Nanobody design against a Nif11 domain-containing protein from Clostridium

Target sequence: MSTELSTIEKEIKTKELFLNIFQEKGVSIEELKEAICQSYIDEGFDCKTFDDIPIEEMQTAILDCYEAGGLSFKNMDEVFAHDFDEED

Starting nanobody, numbered sequentially rather than by an antibody scheme: EVQLVESGGGVVQPGGSLRLSCAASGFTFEDYSMSWVRQAPGKGPEWVSSISAKLGVKLYADSVKGRFTISRDNSKNTLYLQMNSLRPEDTALYYCARDSPKPGSSEYDVSSQGTLVTVSS

In silico complex, binder last:
Amino acid sequence: MSTELSTIEKEIKTKELFLNIFQEKGVSIEELKEAICQSYIDEGFDCKTFDDIPIEEMQTAILDCYEAGGLSFKNMDEVFAHDFDEED
Amino acid sequence: EVQLVESGGGVVQPGGSLRLSCAASGFTFEDYSMSWVRQAPGKGPEWVSSISAKLGVKLYADSVKGRFTISRDNSKNTLYLQMNSLRPEDTALYYCARDSPKPGSSEYDVSSQGTLVTVSS
């Protein structure tokens, strides 16, 4: 585990990265959150707002997205370290 | 070899419907977000709709919301666009694209050749 980021800071960064998986031109953050929440509702989750989505689900989606792109991270701390180095 | 091959274009009257298909091969289809893009005569490319990997999050440009529906069938490696209530301004070359797997990227790393949709009286 990282020894430097607070739990709250990690949660905020995780939510930001999760939203970035789906970022498209011309779609507001509010519209994006609604679309994501609707997809969870369609899967049978009790999701009333974006914040109802378990943080673990967001983490898994982020790791899976990087793996599809050829980068295998063990956990979110490795992802946070990678984000500071945009040269990869 | 990564390939995307689309079909379903044609000529239709205003108010009509068409369904476009995009067959994917050479990659693990279900791991990628996929998009439809169109280019009208004399204009630049315009993003139409996207569907995410895994969760199937669906996004639409404002110009097509409520009329177009994106979907995918991972067992057939096929992406779809159902276009209803077509208007003359929907006339364009439509192509499908594989999104870059990088979070925050709006780039496409593979695209199809395109199929022409003409909406005309």

All structures and binding outcomes here are computed predictions, not experimental measurements.

1. The first mutant of the nanobody is S35→R + S50→D + V57→W. In the starting design, which is the baseline, S35 grazes target E24, S50 packs against it, and V57 sits against target F22, A35 and I36. The mutant is predicted to bind far worse, and it cannot be placed reliably on the target. Aspartate may repel E24, and tryptophan may be too large for the valine's space, but the three effects cannot be separated here.

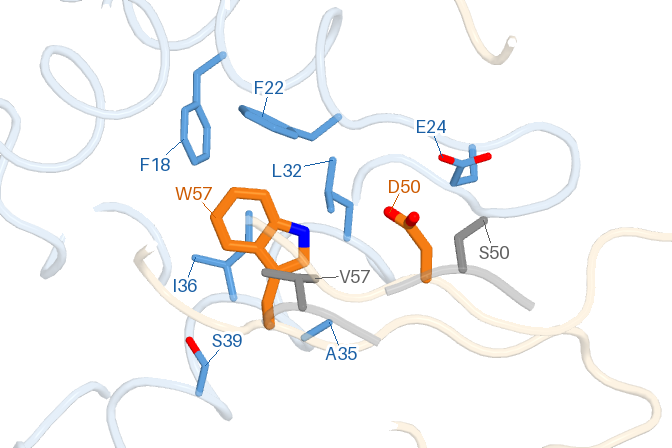
V57→W and S50→D with target F22, E24, A35 and I36, showing old side chains in gray, new ones in orange and target residues in blue. These views use one predicted model apiece and draw its polar contacts as dashes; some don't hold up in repeat predictions, and the text doesn't count them.

2. Y32→G + S105→G + S106→T alters the edge of the interface, where Y32 brushes target A68, S105 brushes target Q23 and S106 has no consistent partner. Predicted binding is about the same, and the baseline stays. None of the new residues keeps a contact, which suggests that the two light touches contribute little.

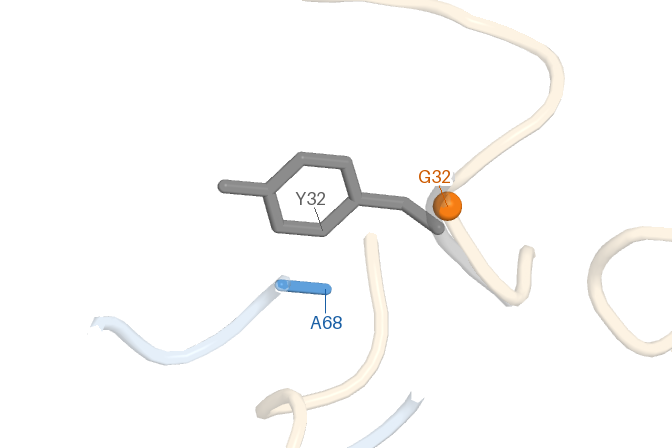
Y32→G beside target A68.

3. Y32→L replaces the aromatic ring that skims target A68 with a smaller, aliphatic side chain. By the score, the mutant is level with the baseline, and it is not kept. Leucine touches A68 just as lightly, while binder P103 loses its packing on target I21. With both glycine and leucine tolerated, position 32 does not seem to need its ring.

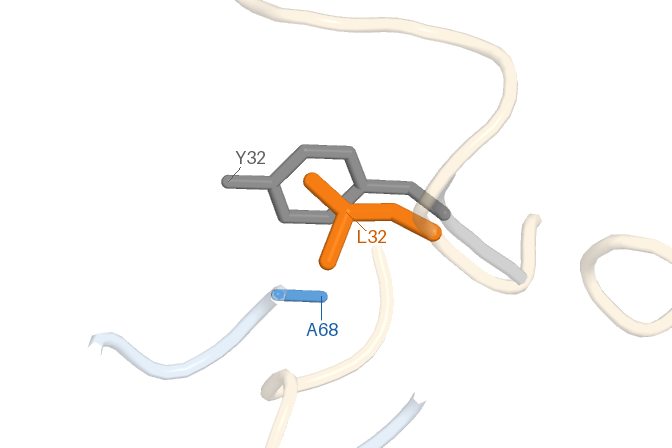
Y32→L beside target A68.

4. S100→R + S105→R puts two arginines in CDR3, the nanobody's third binding loop. S100 has no stable contact, and S105 only just reaches target Q23. The pair is predicted to stabilize the complex, and the mutant becomes the baseline. R100 finds no partner, R105 grazes target N20, and binder P101 stops packing on target G69, so direct contacts do not explain the gain. Added positive charge may suit this strongly acidic target at longer range.

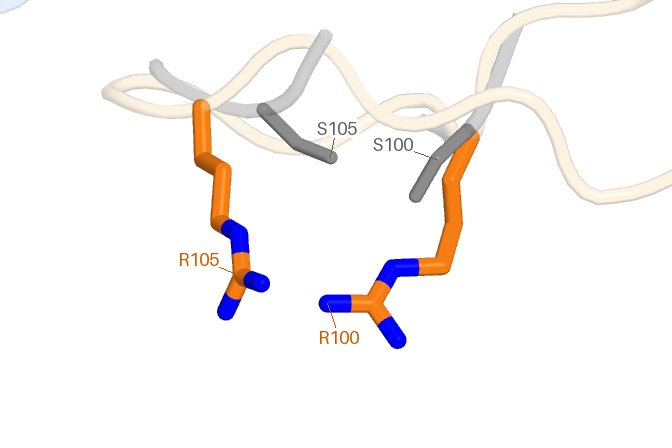
S100→R and S105→R, with no target residue close enough to draw.

5. In S33→I + P101→N, the serine has no lasting contact and the proline rests on target A68. This mutant is inferior by the score. Its contacts nevertheless grow: I33 packs on target I21, N101 on target C65 and A68, and binder L59 on target F22, while binder Y32 hydrogen-bonds to the A68 backbone. Losing the proline's rigidity may outweigh these additions, although the isoleucine could also carry a cost.

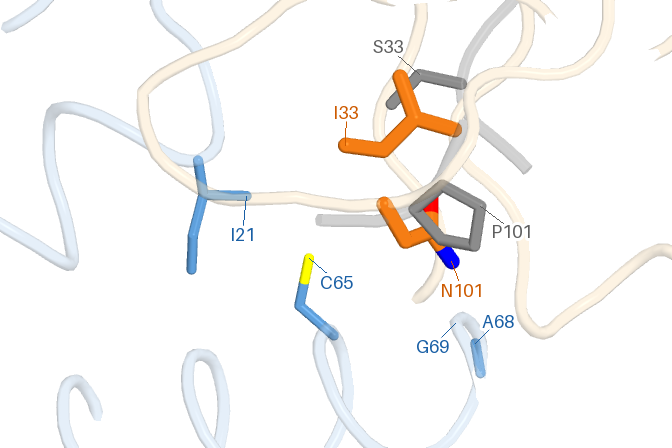
S33→I and P101→N with target I21, C65, A68 and G69.

6. A53→R gives a long, basic side chain to a CDR2 position where alanine makes no steady contact. The mutant is predicted to bind better and is carried forward. R53 forms a salt bridge with target D64, and binder P101 regains its packing on target G69 along with a backbone hydrogen bond to it. The likely reason for the gain is that arginine pairs with a carboxylate that alanine can neither reach nor complement.

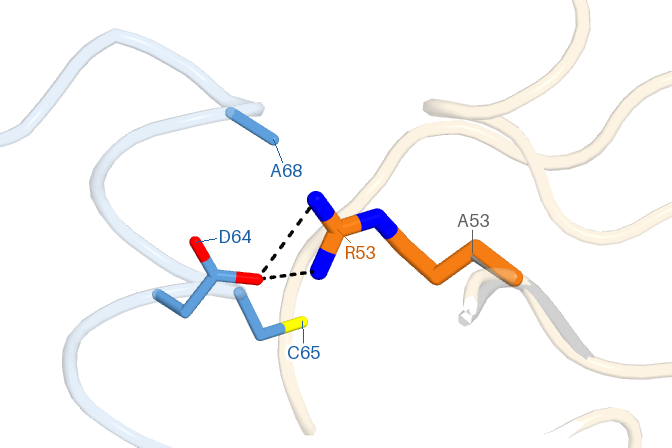
A53→R with target D64, C65 and A68.

7. L55→I moves the branch point of a side chain that lies against target F22, S39 and Y40. The predicted stability of the complex is essentially unchanged, so the baseline keeps leucine. Isoleucine holds the same partners and adds target E43, while binder P103 slips off target N20. This partly aromatic patch appears to accept either hydrophobic shape.

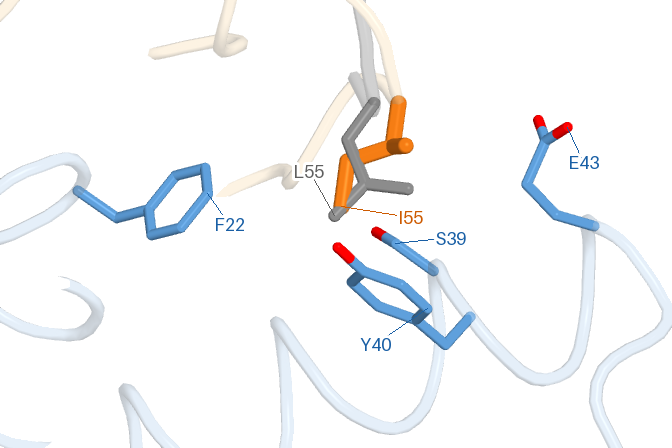
L55→I with target F22, S39, Y40 and E43.

8. P101→N now comes alone, replacing a proline that packs on target A68 and G69 and shares a backbone hydrogen bond with G69. The mutation is predicted to destabilize the complex. Asparagine only skims target C65, A68 and G69, the hydrogen bond disappears, and binder P103 loses target N20. Proline probably holds the loop in a useful shape, and its nonpolar ring suits a surface made of alanine and glycine.

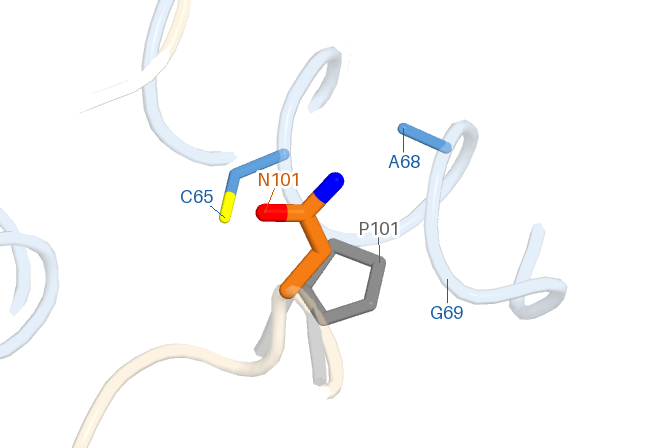
P101→N with target C65, A68 and G69.

9. P103→V exchanges the other CDR3 proline, which sits against target N20, I21, C65 and Y66. The score hardly distinguishes the mutant from the baseline, which is retained. Valine trades target I21 for L17 and keeps the other partners, while binder P101 loses both its packing and its hydrogen bond with target G69. A compact hydrophobic group seems sufficient at 103, even without the proline ring.

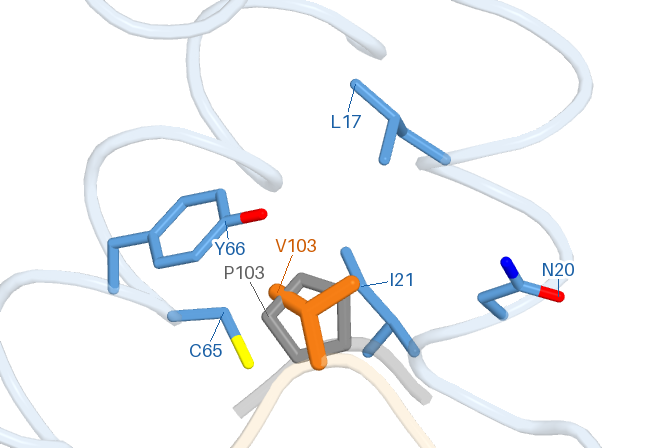
P103→V with target L17, N20, I21, C65 and Y66.

10. V57→W is tested by itself, at the valine that packs on target F22, A35 and I36. Predicted binding is far worse, and no dependable bound arrangement emerges. The indole ring probably cannot fit where valine lies close against the target helix. This mutation alone is enough to cause a loss like that of the first mutant, though that does not show that S35→R and S50→D are harmless.

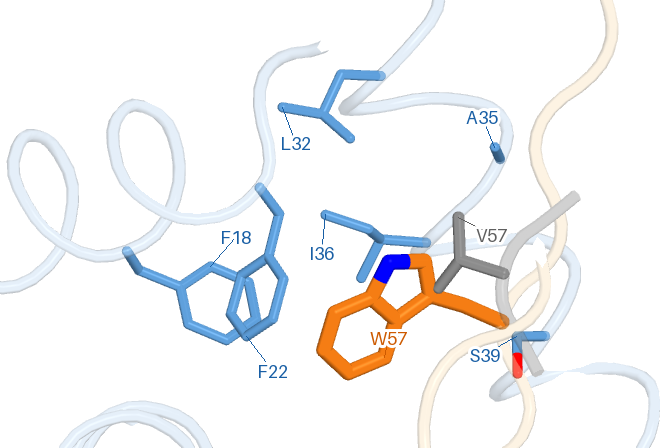
V57→W with target F18, F22, L32, A35, I36 and S39.

11. L55→I + K102→G + G104→R spans two loops. L55 packs on target F22, S39 and Y40, K102 grazes target C65, and G104 makes a backbone hydrogen bond with target N20. Superior by the score, this mutant becomes the baseline. I55 keeps the leucine's partners, G102 lightly touches target C65, A68 and G69, and R104 just reaches target E86 and E87. The bond to N20 goes, as do the contacts of binder P101 with target G69 and of binder S50 with target E24. Since L55→I alone is neutral, the CDR3 pair is the likelier source of the gain, perhaps through attraction to the acidic tail or a more relaxed loop, but neither mutation is isolated.

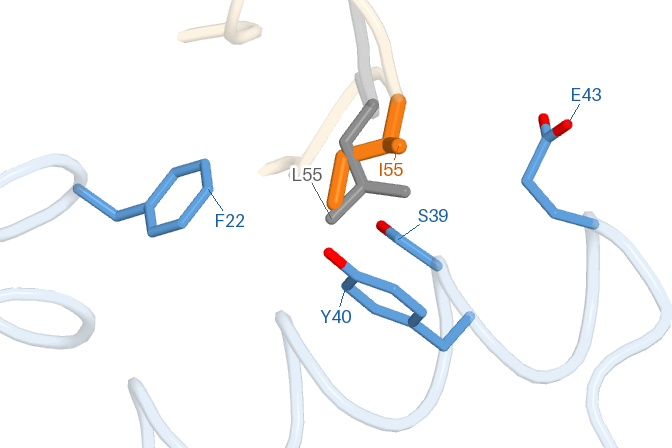
L55→I with target F22, S39, Y40 and E43.

12. V57→Y + K58→H changes two neighbors: the valine on target F22, A35 and I36, and a lysine in glancing contact with target A35 and S39. The pair is predicted to destabilize the complex severely, leaving the nanobody without a well-defined position. The histidine's share is unknown, but the resemblance to V57→W suggests that position 57 has no room for a large aromatic ring.

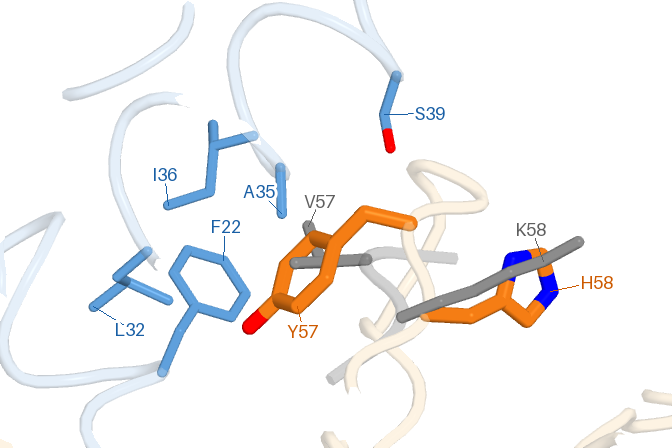
V57→Y and K58→H with target F22, L32, A35, I36 and S39.

13. F29→V shrinks a CDR1 residue that has no regular contact with the target. The mutant is predicted to bind better and takes over as the baseline. Valine has no target partner either, but binder S50 recovers its packing on target E24. The effect is presumably indirect, perhaps a shift in how the loops settle against the nanobody's core, and the contacts do not establish a mechanism.

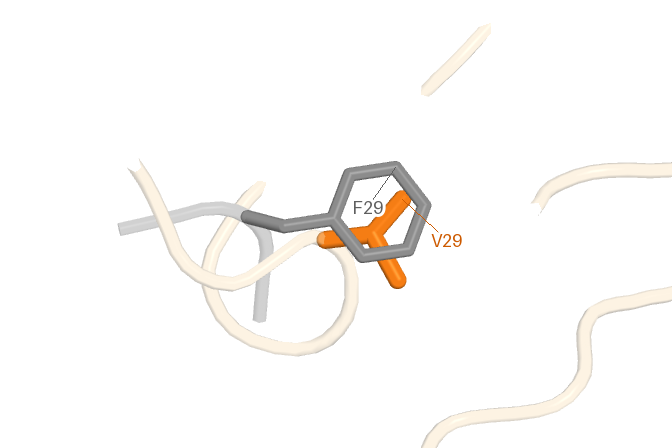
F29→V, with no target residue near enough to be shown.

14. I55→D + P103→L alters two packing residues: I55, which in this baseline lies on target F22, S39, Y40 and E43, and P103, which lies on target C65 and Y66. By the score, the result is far inferior. D55 keeps F22 and makes a backbone hydrogen bond with S39 but gives up Y40 and E43, whereas L103 keeps both partners and adds target I21. Binder G56 loses its backbone hydrogen bond to target S39, and binder L59 loses target V27. Aspartate is the stronger suspect, because it removes hydrophobic surface and brings negative charge near E43.

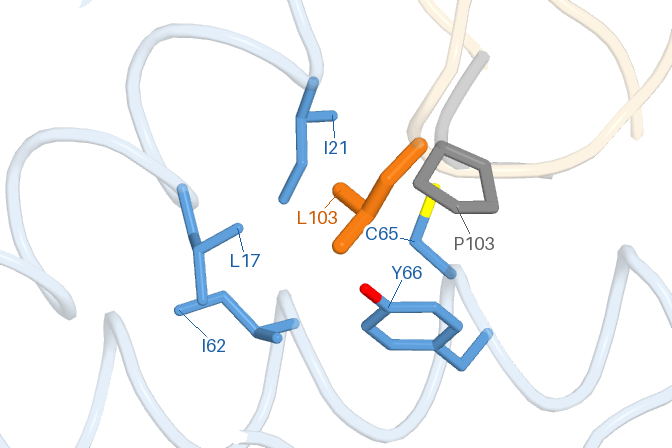
P103→L with target L17, I21, I62, C65 and Y66.

15. In S52→Y + L59→I + P101→N, the serine packs on target F22, the leucine on target E24, V27 and L32, and the proline on target A68. The mutant is predicted to bind much worse. Y52 packs on target I21 and F22 and hydrogen-bonds to the F22 backbone, I59 loses V27, and N101 stays on A68. Binder R53 gains a bond to the target D64 backbone, but binder S50, G56 and P103 lose contacts with target E24, S39 and C65, respectively. P101→N is already unfavorable alone, and the bulky tyrosine and reshaped residue 59 may add to the cost by displacing their neighbors.

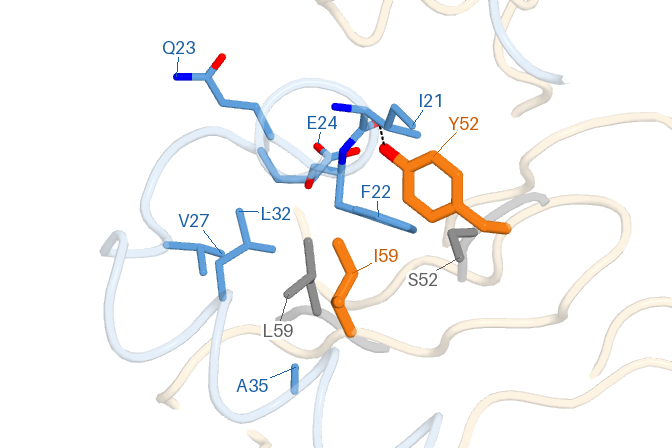
S52→Y and L59→I with target I21, F22, E24, V27 and L32.

16. L59→I + P103→K + R105→K comes next. L59 covers target E24, V27 and L32, and P103 rests on target C65 and Y66. In this baseline, R105 forms a salt bridge with target E24 and a hydrogen bond to the target I21 backbone. Together the mutations are predicted to destabilize the complex. Neither lysine holds a contact, I59 loses L32, and binder S50 loses its hydrogen bond and packing with E24. Lysine probably cannot replace the proline's compact nonpolar surface or the arginine's hydrogen-bonding geometry, so extra positive charge does not appear to be enough.

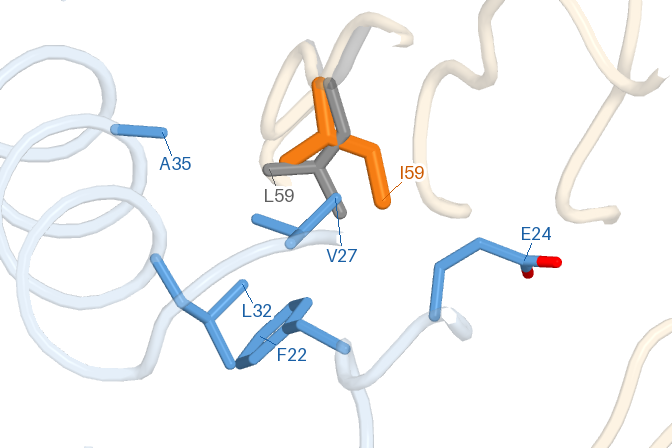
L59→I with target F22, E24, V27, L32 and A35.

17. I55→L + V57→N changes two residues that share target F22. I55 also touches target S39, Y40 and E43, and V57 touches target A35 and I36. The mutant is far inferior by the score, and its placement on the target is uncertain. Leucine serves at 55 in earlier baselines, which points to the asparagine. It is close to valine in size, so the probable cost is burying a polar amide against nonpolar side chains.

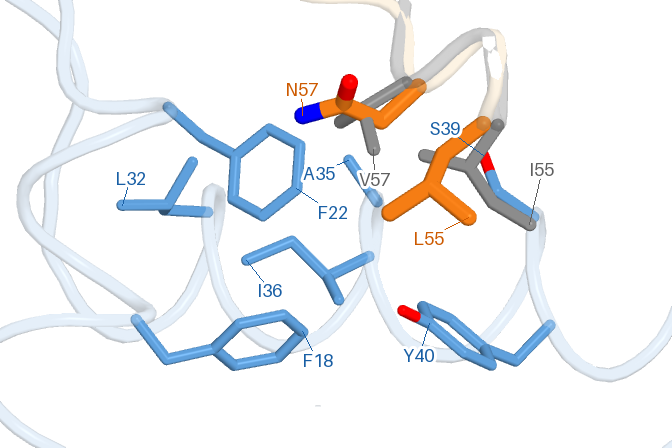
I55→L and V57→N laid onto the baseline's pose, with target F22, A35, I36, S39 and Y40.

18. R53→A + I55→L + K58→M affects the salt bridge with target D64, the packing on target F22, S39, Y40 and E43, and a light touch on target A35 and S39, respectively. A large destabilization of the complex is predicted. A53 has no partner, L55 lacks E43, M58 grazes only A35, and binder G56 loses its hydrogen bond to S39. Losing the salt bridge probably matters, given the gain from A53→R, and removing a second positive charge may compound it.

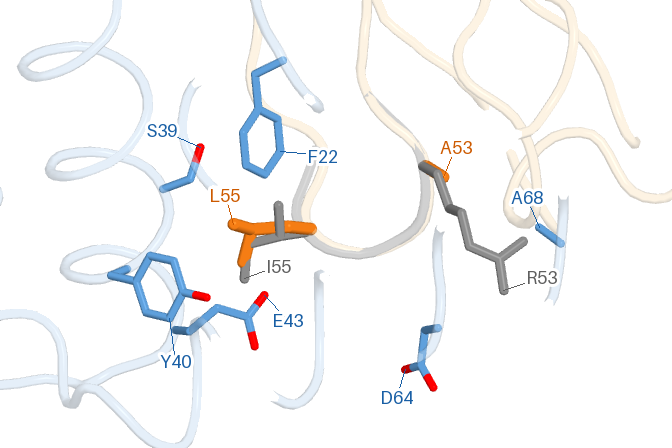
R53→A and I55→L with target F22, S39, Y40, E43 and D64.

19. S52→R lengthens a small residue that packs on target F22. The mutant is predicted to bind worse. R52 keeps F22 and forms a salt bridge with target E24, but binder S50 loses its hydrogen bond and packing there. Binder R53 also gives up its bridge to target D64 and packs on target F22 and C65 instead. The new ion pair seems to cost more in established interactions than it returns.

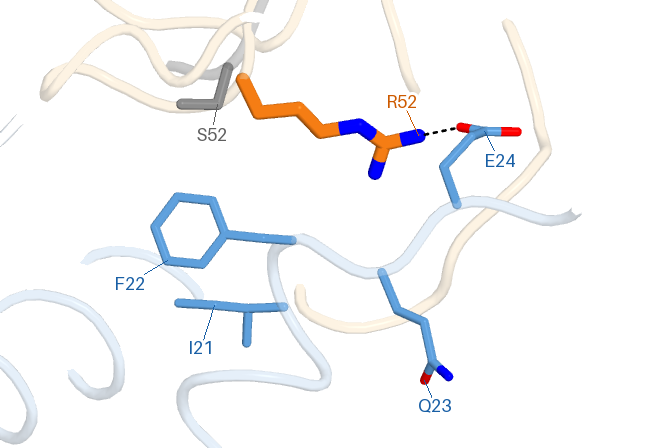
S52→R with target I21, F22, Q23 and E24.

The best design is mutant 13, which carries F29→V + A53→R + L55→I + S100→R + K102→G + G104→R + S105→R. It is predicted to bind far better than the starting nanobody, and its interface is modelled with confidence.

Final sequence: EVQLVESGGGVVQPGGSLRLSCAASGFTVEDYSMSWVRQAPGKGPEWVSSISRKIGVKLYADSVKGRFTISRDNSKNTLYLQMNSLRPEDTALYYCARDRPGPRRSEYDVSSQGTLVTVSS

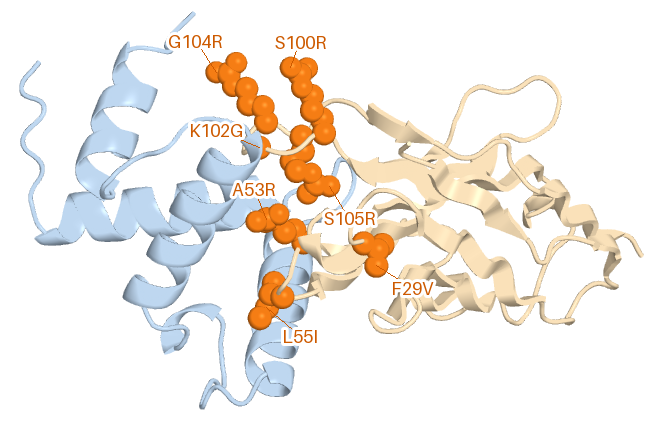
The whole final complex, with the target in pale blue, the nanobody in pale orange and the side chains that differ from the start as orange spheres.

Against this target, the predictions favor a closely fitted hydrophobic center around target F22. Binder position 57 looks the most demanding and calls for a small nonpolar side chain such as valine. Position 55 takes isoleucine or leucine against target F22, S39 and Y40. Leucine at 59 covers both target V27 and L32, with binder W47 alongside on target E24 and V27. In CDR3, proline is favored at 101 against target A68, and either proline or valine serves at 103 against target C65 and Y66.

Around that center, the predictions favor basic residues that reach the target's carboxylates. Binder R53 and K54 pair with target D64, binder R105 with target E24, and binder K65 with target E31, though only R53 is supported by a single mutation. The small serines at binder 50 and 52 appear to leave room for this network, with S50 hydrogen-bonding to target E24. Positions outside the interface also deserve attention, as valine at 29 shows.

The predictions disfavor tryptophan at binder 57, asparagine at 101 and arginine at 52. With less certainty, because they come in combinations, they also argue against tyrosine or asparagine at 57, aspartate at 50 or 55, tyrosine at 52, isoleucine at 59, and lysine at 103 or 105. Neither added contacts nor added positive charge is enough to ensure better predicted binding when the existing fit is disturbed.